The target is an SMI1/KNR4 family protein.

Target sequence: MSKINELWNKEKLPTKDGIYFANGESFSFLAEFYPYVFIKKGESFNLVDFLNKNPDCITTIDIFQKIKIQMGGTCLLGEGSHGSEGFIAYISSDEKLNWVIYFEESNPFINAIELPDKFLEVESSANYRIILDLKNPINIVSIKGIEM

Starting minibinder sequence: VEELEELVEEGEEILEELEEELEDEGADPEEIFELMIELQDNLMEAKALYKEEIRENPDDPELQELGDQIKEIEYKGQVVAFSFEEIFIRRSR

Every structure and every effect on binding described here is computed rather than measured.

Round 1. Would you keep the P29L/E45D/I89Y variant or drop it?

Result: Keep it; predicted binding improves, making this the best design so far. On the binder's second helix, Asp45 forms a salt bridge to the target's Lys40 that the longer glutamate did not. Leu29, like the proline, only grazes the target, as does Tyr89 on the third helix. The binder's Lys47 trades target Tyr36 for a salt bridge with Glu32, and its Leu43 reaches target Phe38. The new charge pairs may help, but no mutation can be credited alone.

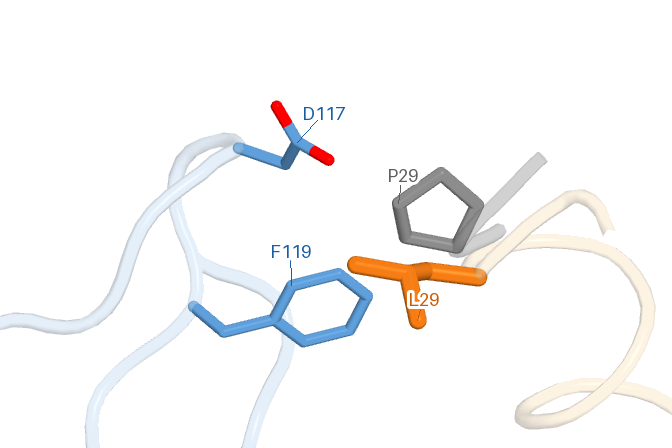
P29L beside the target's Asp117 and Phe119, with the old side chain gray, the new one orange and target residues blue. Here and below, any dashes link polar atoms that lie close in one sampled model; the discussion ignores those that don't recur across predictions.

Round 2. Compared with the best design so far, does Q78K/F84T/F88L improve binding?

Result: No, predicted binding declines sharply, and the variant cannot be placed reliably on the target. Along the third helix, Gln78 had hydrogen-bonded to the backbone of target Lys144, Phe84 had rested on Ile131, and Phe88 had covered Leu115, Pro116 and Phe119. Shrinking both rings plausibly leaves that hydrophobic surface poorly filled, though the lysine may share the blame.

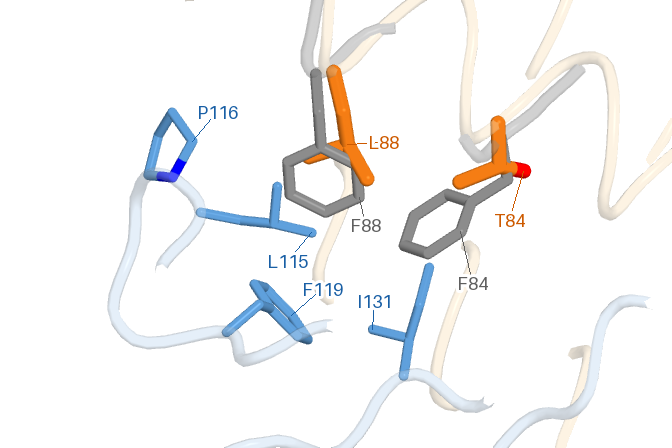
F88L and F84T, overlaid on the earlier design's pose, with the target's Leu115, Pro116, Phe119 and Ile131.

Round 3. After F33L/V79A/E85K, does binding go down?

Result: Yes, it is predicted to fall steeply, with no trustworthy bound structure. The binder's Phe33 had filled a broad target patch including Phe119, Ile131 and Val141, while Val79 hardly reached the target. Lys85 reverses the charge of a glutamate that had paired with target Arg129. Lost bulk and charge repulsion are both possible causes.

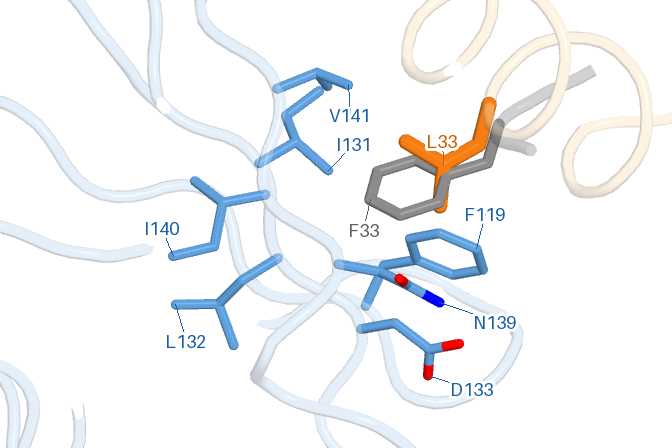
F33L among the target's Phe119, Ile131, Leu132, Asp133, Asn139, Ile140 and Val141.

Round 4. What is the binding consequence of M44V?

Result: None, as predicted here. The binder's Met44 lies across the target's Leu30, Phe38 and Lys40, whereas the shorter valine reaches only Lys40. The extra reach seems dispensable in this design, and methionine stays.

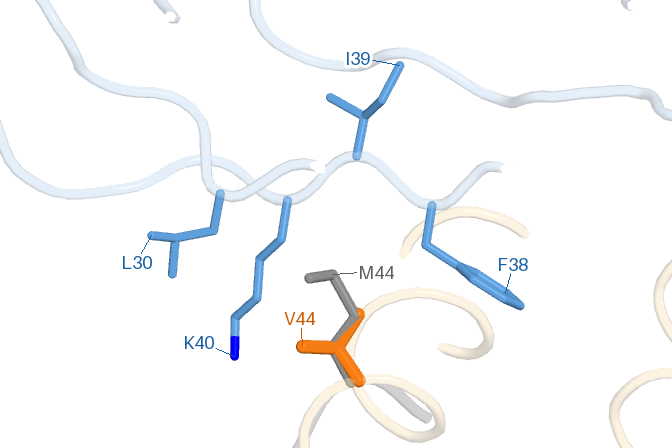
M44V with the target's Leu30, Phe38, Ile39 and Lys40.

Round 5. Does F33K/M44E/E85I still hold onto the target as well as before?

Result: No, the predicted hold is far weaker, and no dependable binding arrangement emerges. Lys33 brings a charge to the largely hydrophobic patch that phenylalanine occupied, which is likely to be costly. Glu44 also replaces a nonpolar side chain, and Ile85 cannot pair with target Arg129, so the cause remains unresolved.

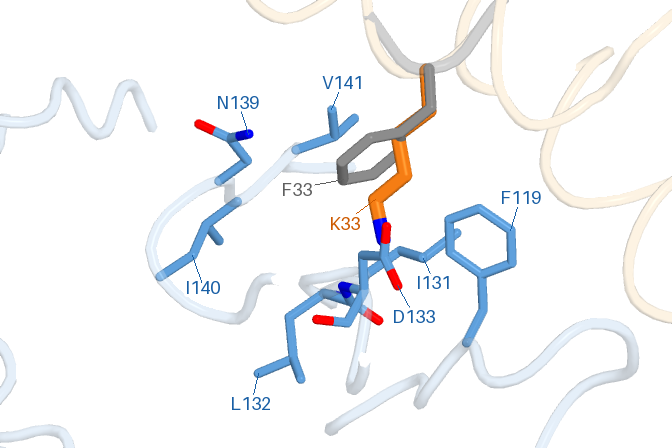
F33K, overlaid on the earlier design's pose, near the target's Phe119, Ile131, Asn139 and Val141.

Round 6. Does F82M reduce how well the binder holds on?

Result: No, the modelled hold is essentially unaffected. Phe82, on the third helix, lies along the target's Ile143, Lys144 and Gly145, while methionine merely brushes Ile143. The ring appears to contribute little, but the swap gains nothing and is not carried forward.

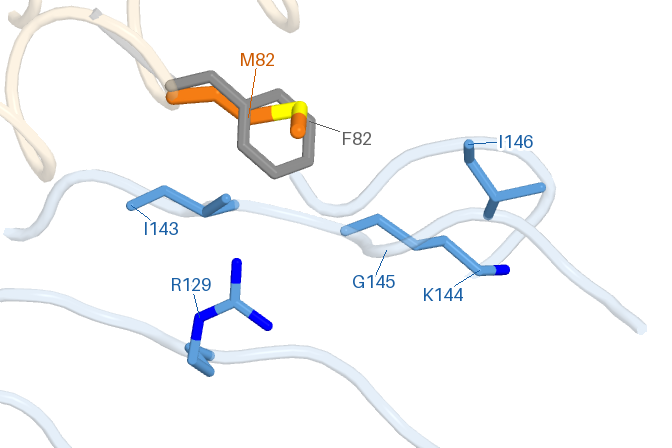
F82M near the target's Arg129, Ile143, Lys144, Gly145 and Ile146.

Round 7. Would you keep I37W/F88I or drop it?

Result: Drop it; predicted binding suffers. The binder's Ile37 fits against the target strand of Asn139, Ile140 and Val141. Tryptophan hydrogen-bonds to Asn139 but leaves the hydrophobic residues behind. Ile88 keeps target Leu115 and loses Pro116 and Phe119. New polar contacts, including a salt bridge from binder Asp41 to target Lys40, apparently cannot repay the lost packing.

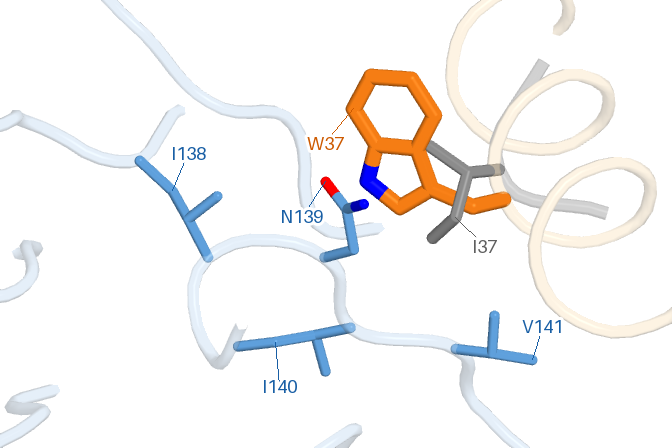
I37W beside the target's Ile138, Asn139, Ile140 and Val141.

Round 8. Against the best design so far, does L43I/E74W bind better?

Result: No, computed binding is on a par, and neither mutation is kept. Ile43 meets target Phe38 just as leucine did. Trp74, on the third helix, touches the same Tyr36 and Phe38 as the glutamate, so its large ring finds no new partner. Small contacts shift elsewhere without net benefit.

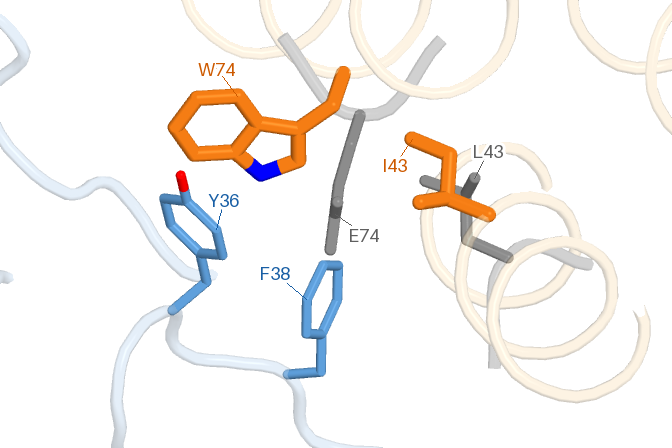
E74W and L43I with the target's Tyr36 and Phe38.

Round 9. After M44F, does binding go down?

Result: No, it is predicted to stay level. Phenylalanine retains the target's Leu30 and Lys40 but misses Phe38, and the binder's Lys47 loses its salt bridge to Glu32. Position 44 seems to accept nonpolar side chains of quite different sizes, so methionine remains.

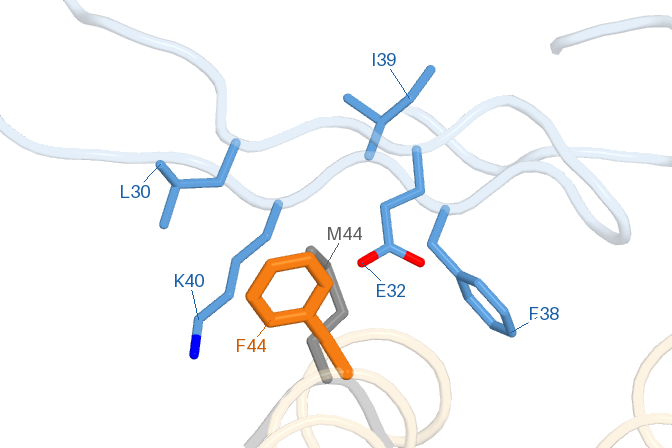
M44F with the target's Leu30, Glu32, Phe38, Ile39 and Lys40.

Round 10. What verdict describes the effect of L43F on binding?

Result: None, according to the prediction. The ring meets only target Phe38, as leucine already does. Meanwhile the binder's Met44 slips off Leu30 and its Gln78 loses the hydrogen bond to Lys144. Extra bulk brings no evident advantage, and leucine stays.

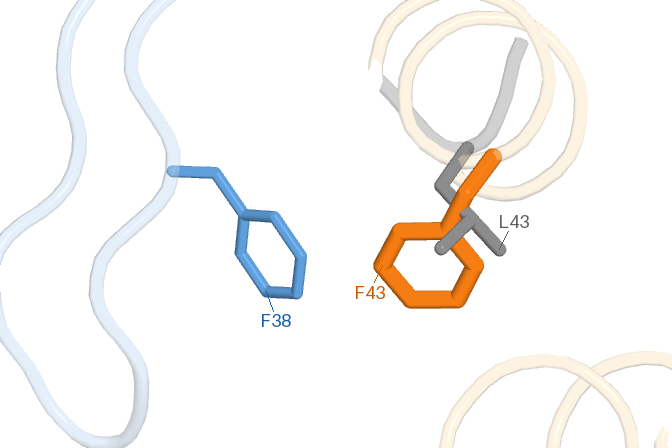
L43F beside the target's Phe38.

Round 11. Does Q78N/F82L hold onto the target as well as before?

Result: Yes, and it is predicted to hold even better, becoming the best design so far. Asn78 preserves the hydrogen bond to the backbone of target Lys144 and now also rests against that residue, while releasing Ile146. Leu82 takes up Ile146 and keeps Ile143. The binder's Ala81 also reaches Ile143, and its Gln40 gains a hydrogen bond to the backbone of Ile39. Smaller side chains may let the helices seat more closely, though the two mutations are not tested separately.

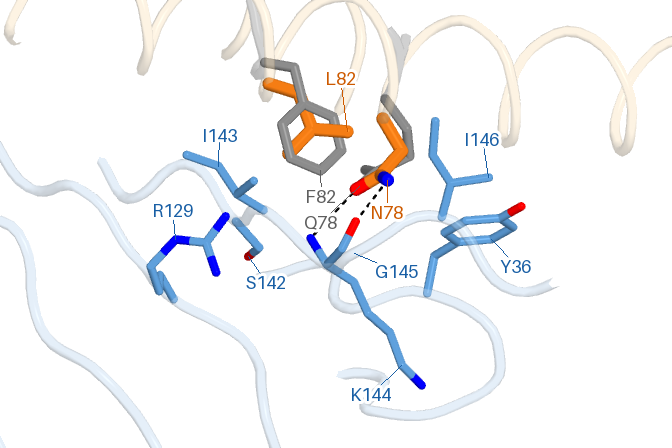
Q78N and F82L with the target's Tyr36, Ile143, Lys144 and Ile146.

Round 12. Does Q40P/Y75R/E85D loosen the binder's hold?

Result: Yes, the expected hold is greatly reduced. The binder's Gln40 hydrogen-bonds to the backbone of target Ile39 and Ile140. Proline loses these bonds and may distort the second helix, consistent with Ile37 leaving target Ile140 and Val141. Arg75 gives up the tyrosine's contact with Ile146. Asp85 keeps the salt bridge to Arg129, so proline is the likeliest culprit, although that is unproven.

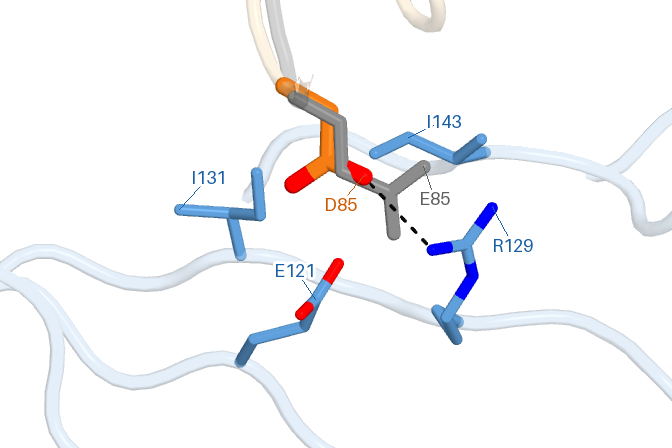
E85D with the target's Glu121, Arg129, Ile131 and Ile143.

Round 13. Would you keep G77A or drop it?

Result: Keep it; modelled binding improves, and this becomes the best design so far. Gly77, on the third helix, has no lasting contact with the target, but alanine's methyl group reaches the ring of Phe38. The binder's Lys51 also gains a salt bridge to target Glu32. This mutation stands alone and earns the credit, probably by filling a small gap and perhaps by steadying the helix.

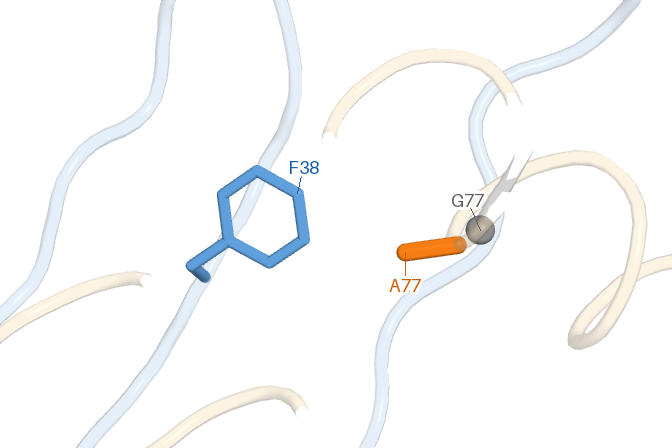
G77A beside the target's Phe38.

Round 14. Compared with the best design so far, does F33L/E85L improve binding?

Result: No, predicted binding is about equal, and the variant is set aside. Leu33 keeps target Phe119, Asp133 and Val141 but loses Ile131, Leu132 and Asn139. Leu85 gives up the Arg129 salt bridge, removes a like charge beside Glu121, and gains Leu115 and Ile131. These effects may cancel. Either way, neither the ring at 33 nor that salt bridge is indispensable here, which cautions against blaming round 3 on F33L alone.

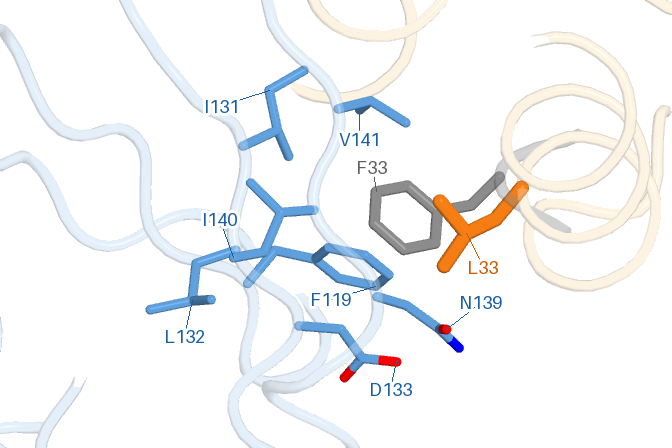
F33L near the target's Phe119, Ile131, Leu132, Asp133, Asn139 and Val141.

Round 15. After F33L/I37N/M44D, does binding go down?

Result: Yes, computed binding drops a long way. Leu33 now reaches only target Asn139 and Val141. Asn37 hydrogen-bonds to Asn139 but abandons the isoleucine's hydrophobic contacts. Asp44 pairs with Lys40 while losing Leu30 and Glu32, and the binder's Gln40 loses its bonds to the target backbone. As in round 7, new polar contacts seem a poor exchange for close packing.

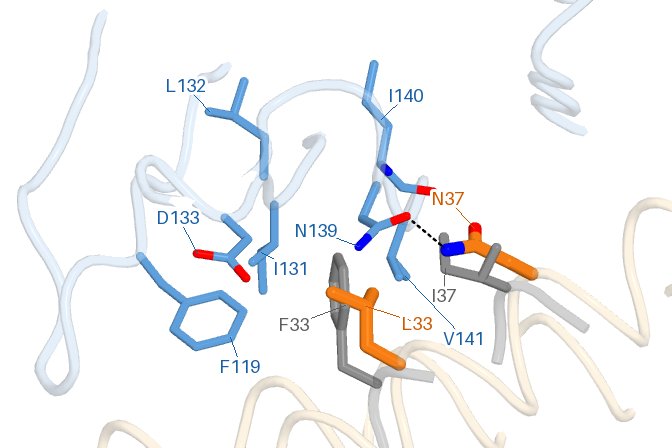
F33L and I37N with the target's Phe119, Ile131, Asn139, Ile140 and Val141.

Round 16. What does I37V/M44V do to binding?

Result: Decline, by prediction. Val37 is just one carbon smaller than isoleucine, yet it loses target Ile140 and Val141. Val44 again reaches only Lys40, and the contacts from binder Ala77 to Phe38 and Lys51 to Glu32 disappear. M44V alone was neutral in round 4, which points toward position 37, although methionine may matter more in the present design.

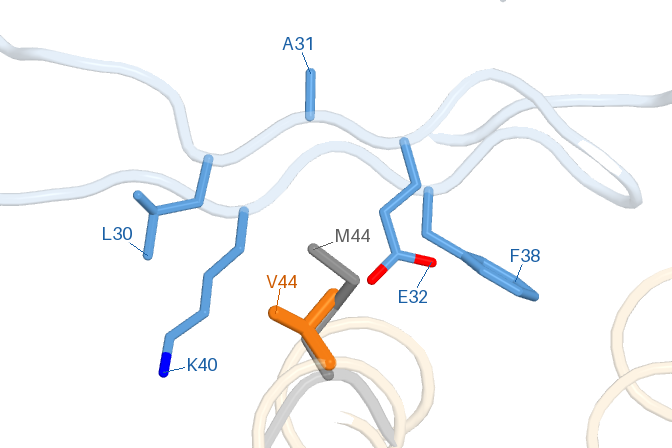
M44V with the target's Leu30, Ala31, Glu32, Phe38 and Lys40.

Round 17. Does M44L/A81D/E85R hold onto the target as well as before?

Result: No, it is predicted to hold far less well. Leu44 keeps target Phe38 and Lys40 but loses Leu30 and Glu32. Asp81 sets a charge against hydrophobic Ile143, where alanine sat. Arg85 gains a salt bridge to Glu121 but now faces the like charge of Arg129. Since position 44 has tolerated other nonpolar residues, the new charges are the likelier cause.

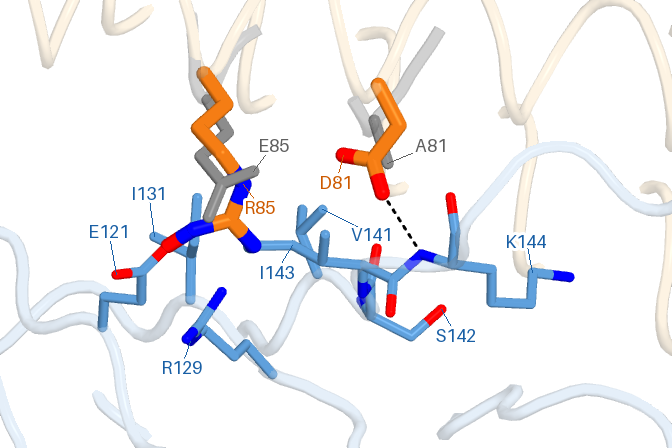
E85R and A81D near the target's Glu121, Arg129, Ile131 and Ile143.

The best design overall comes from round 13. It carries P29L/E45D/G77A/Q78N/F82L/I89Y and is predicted to bind far better than the starting design, with a confidently modelled interface.

Final sequence: VEELEELVEEGEEILEELEEELEDEGADLEEIFELMIELQDNLMDAKALYKEEIRENPDDPELQELGDQIKEIEYKANVVALSFEEIFYRRSR

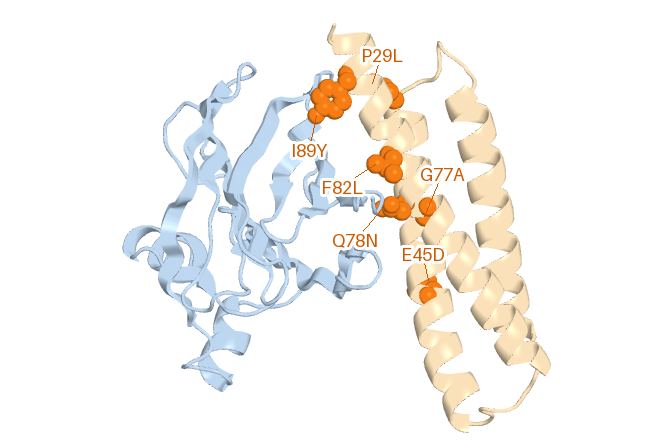
The final complex, with the target pale blue, the binder pale orange and side chains that differ from the start as orange spheres.

So what does this target want from a binder? The predictions favor hydrophobic coverage from both helices. On the binder, that means Phe33 over the target's Phe119, Ile131 and Val141, Ile37 along its Asn139 to Val141 strand, Phe84 on Ile131, and Phe88 over Leu115, Pro116 and Phe119. Leucine can serve at 33, at least alongside Leu85. Every variant altering 37 or 88 fares worse, though always with other mutations present.

They also favor compact side chains on the binder's third helix: Ala77 against target Phe38, and Ala81 and Leu82 against Ile143. Polar groups suit specific partners, with binder Gln40 and Asn78 bonding to the target backbone, Asp45 pairing with Lys40, and Lys47 and Lys51 pairing with Glu32. Binder positions 43 and 44 accept several nonpolar residues, and 85 works as glutamate or, with Leu33, as leucine.

The predictions argue against proline at 40, charges at 33, 44 or 81, and a positive residue at 85 beside the target's Arg129, though each warning rests on combined mutations. Extra bulk at 43, 44 or 74 brings no predicted gain, while the clearest single improvement comes from one methyl group at 77.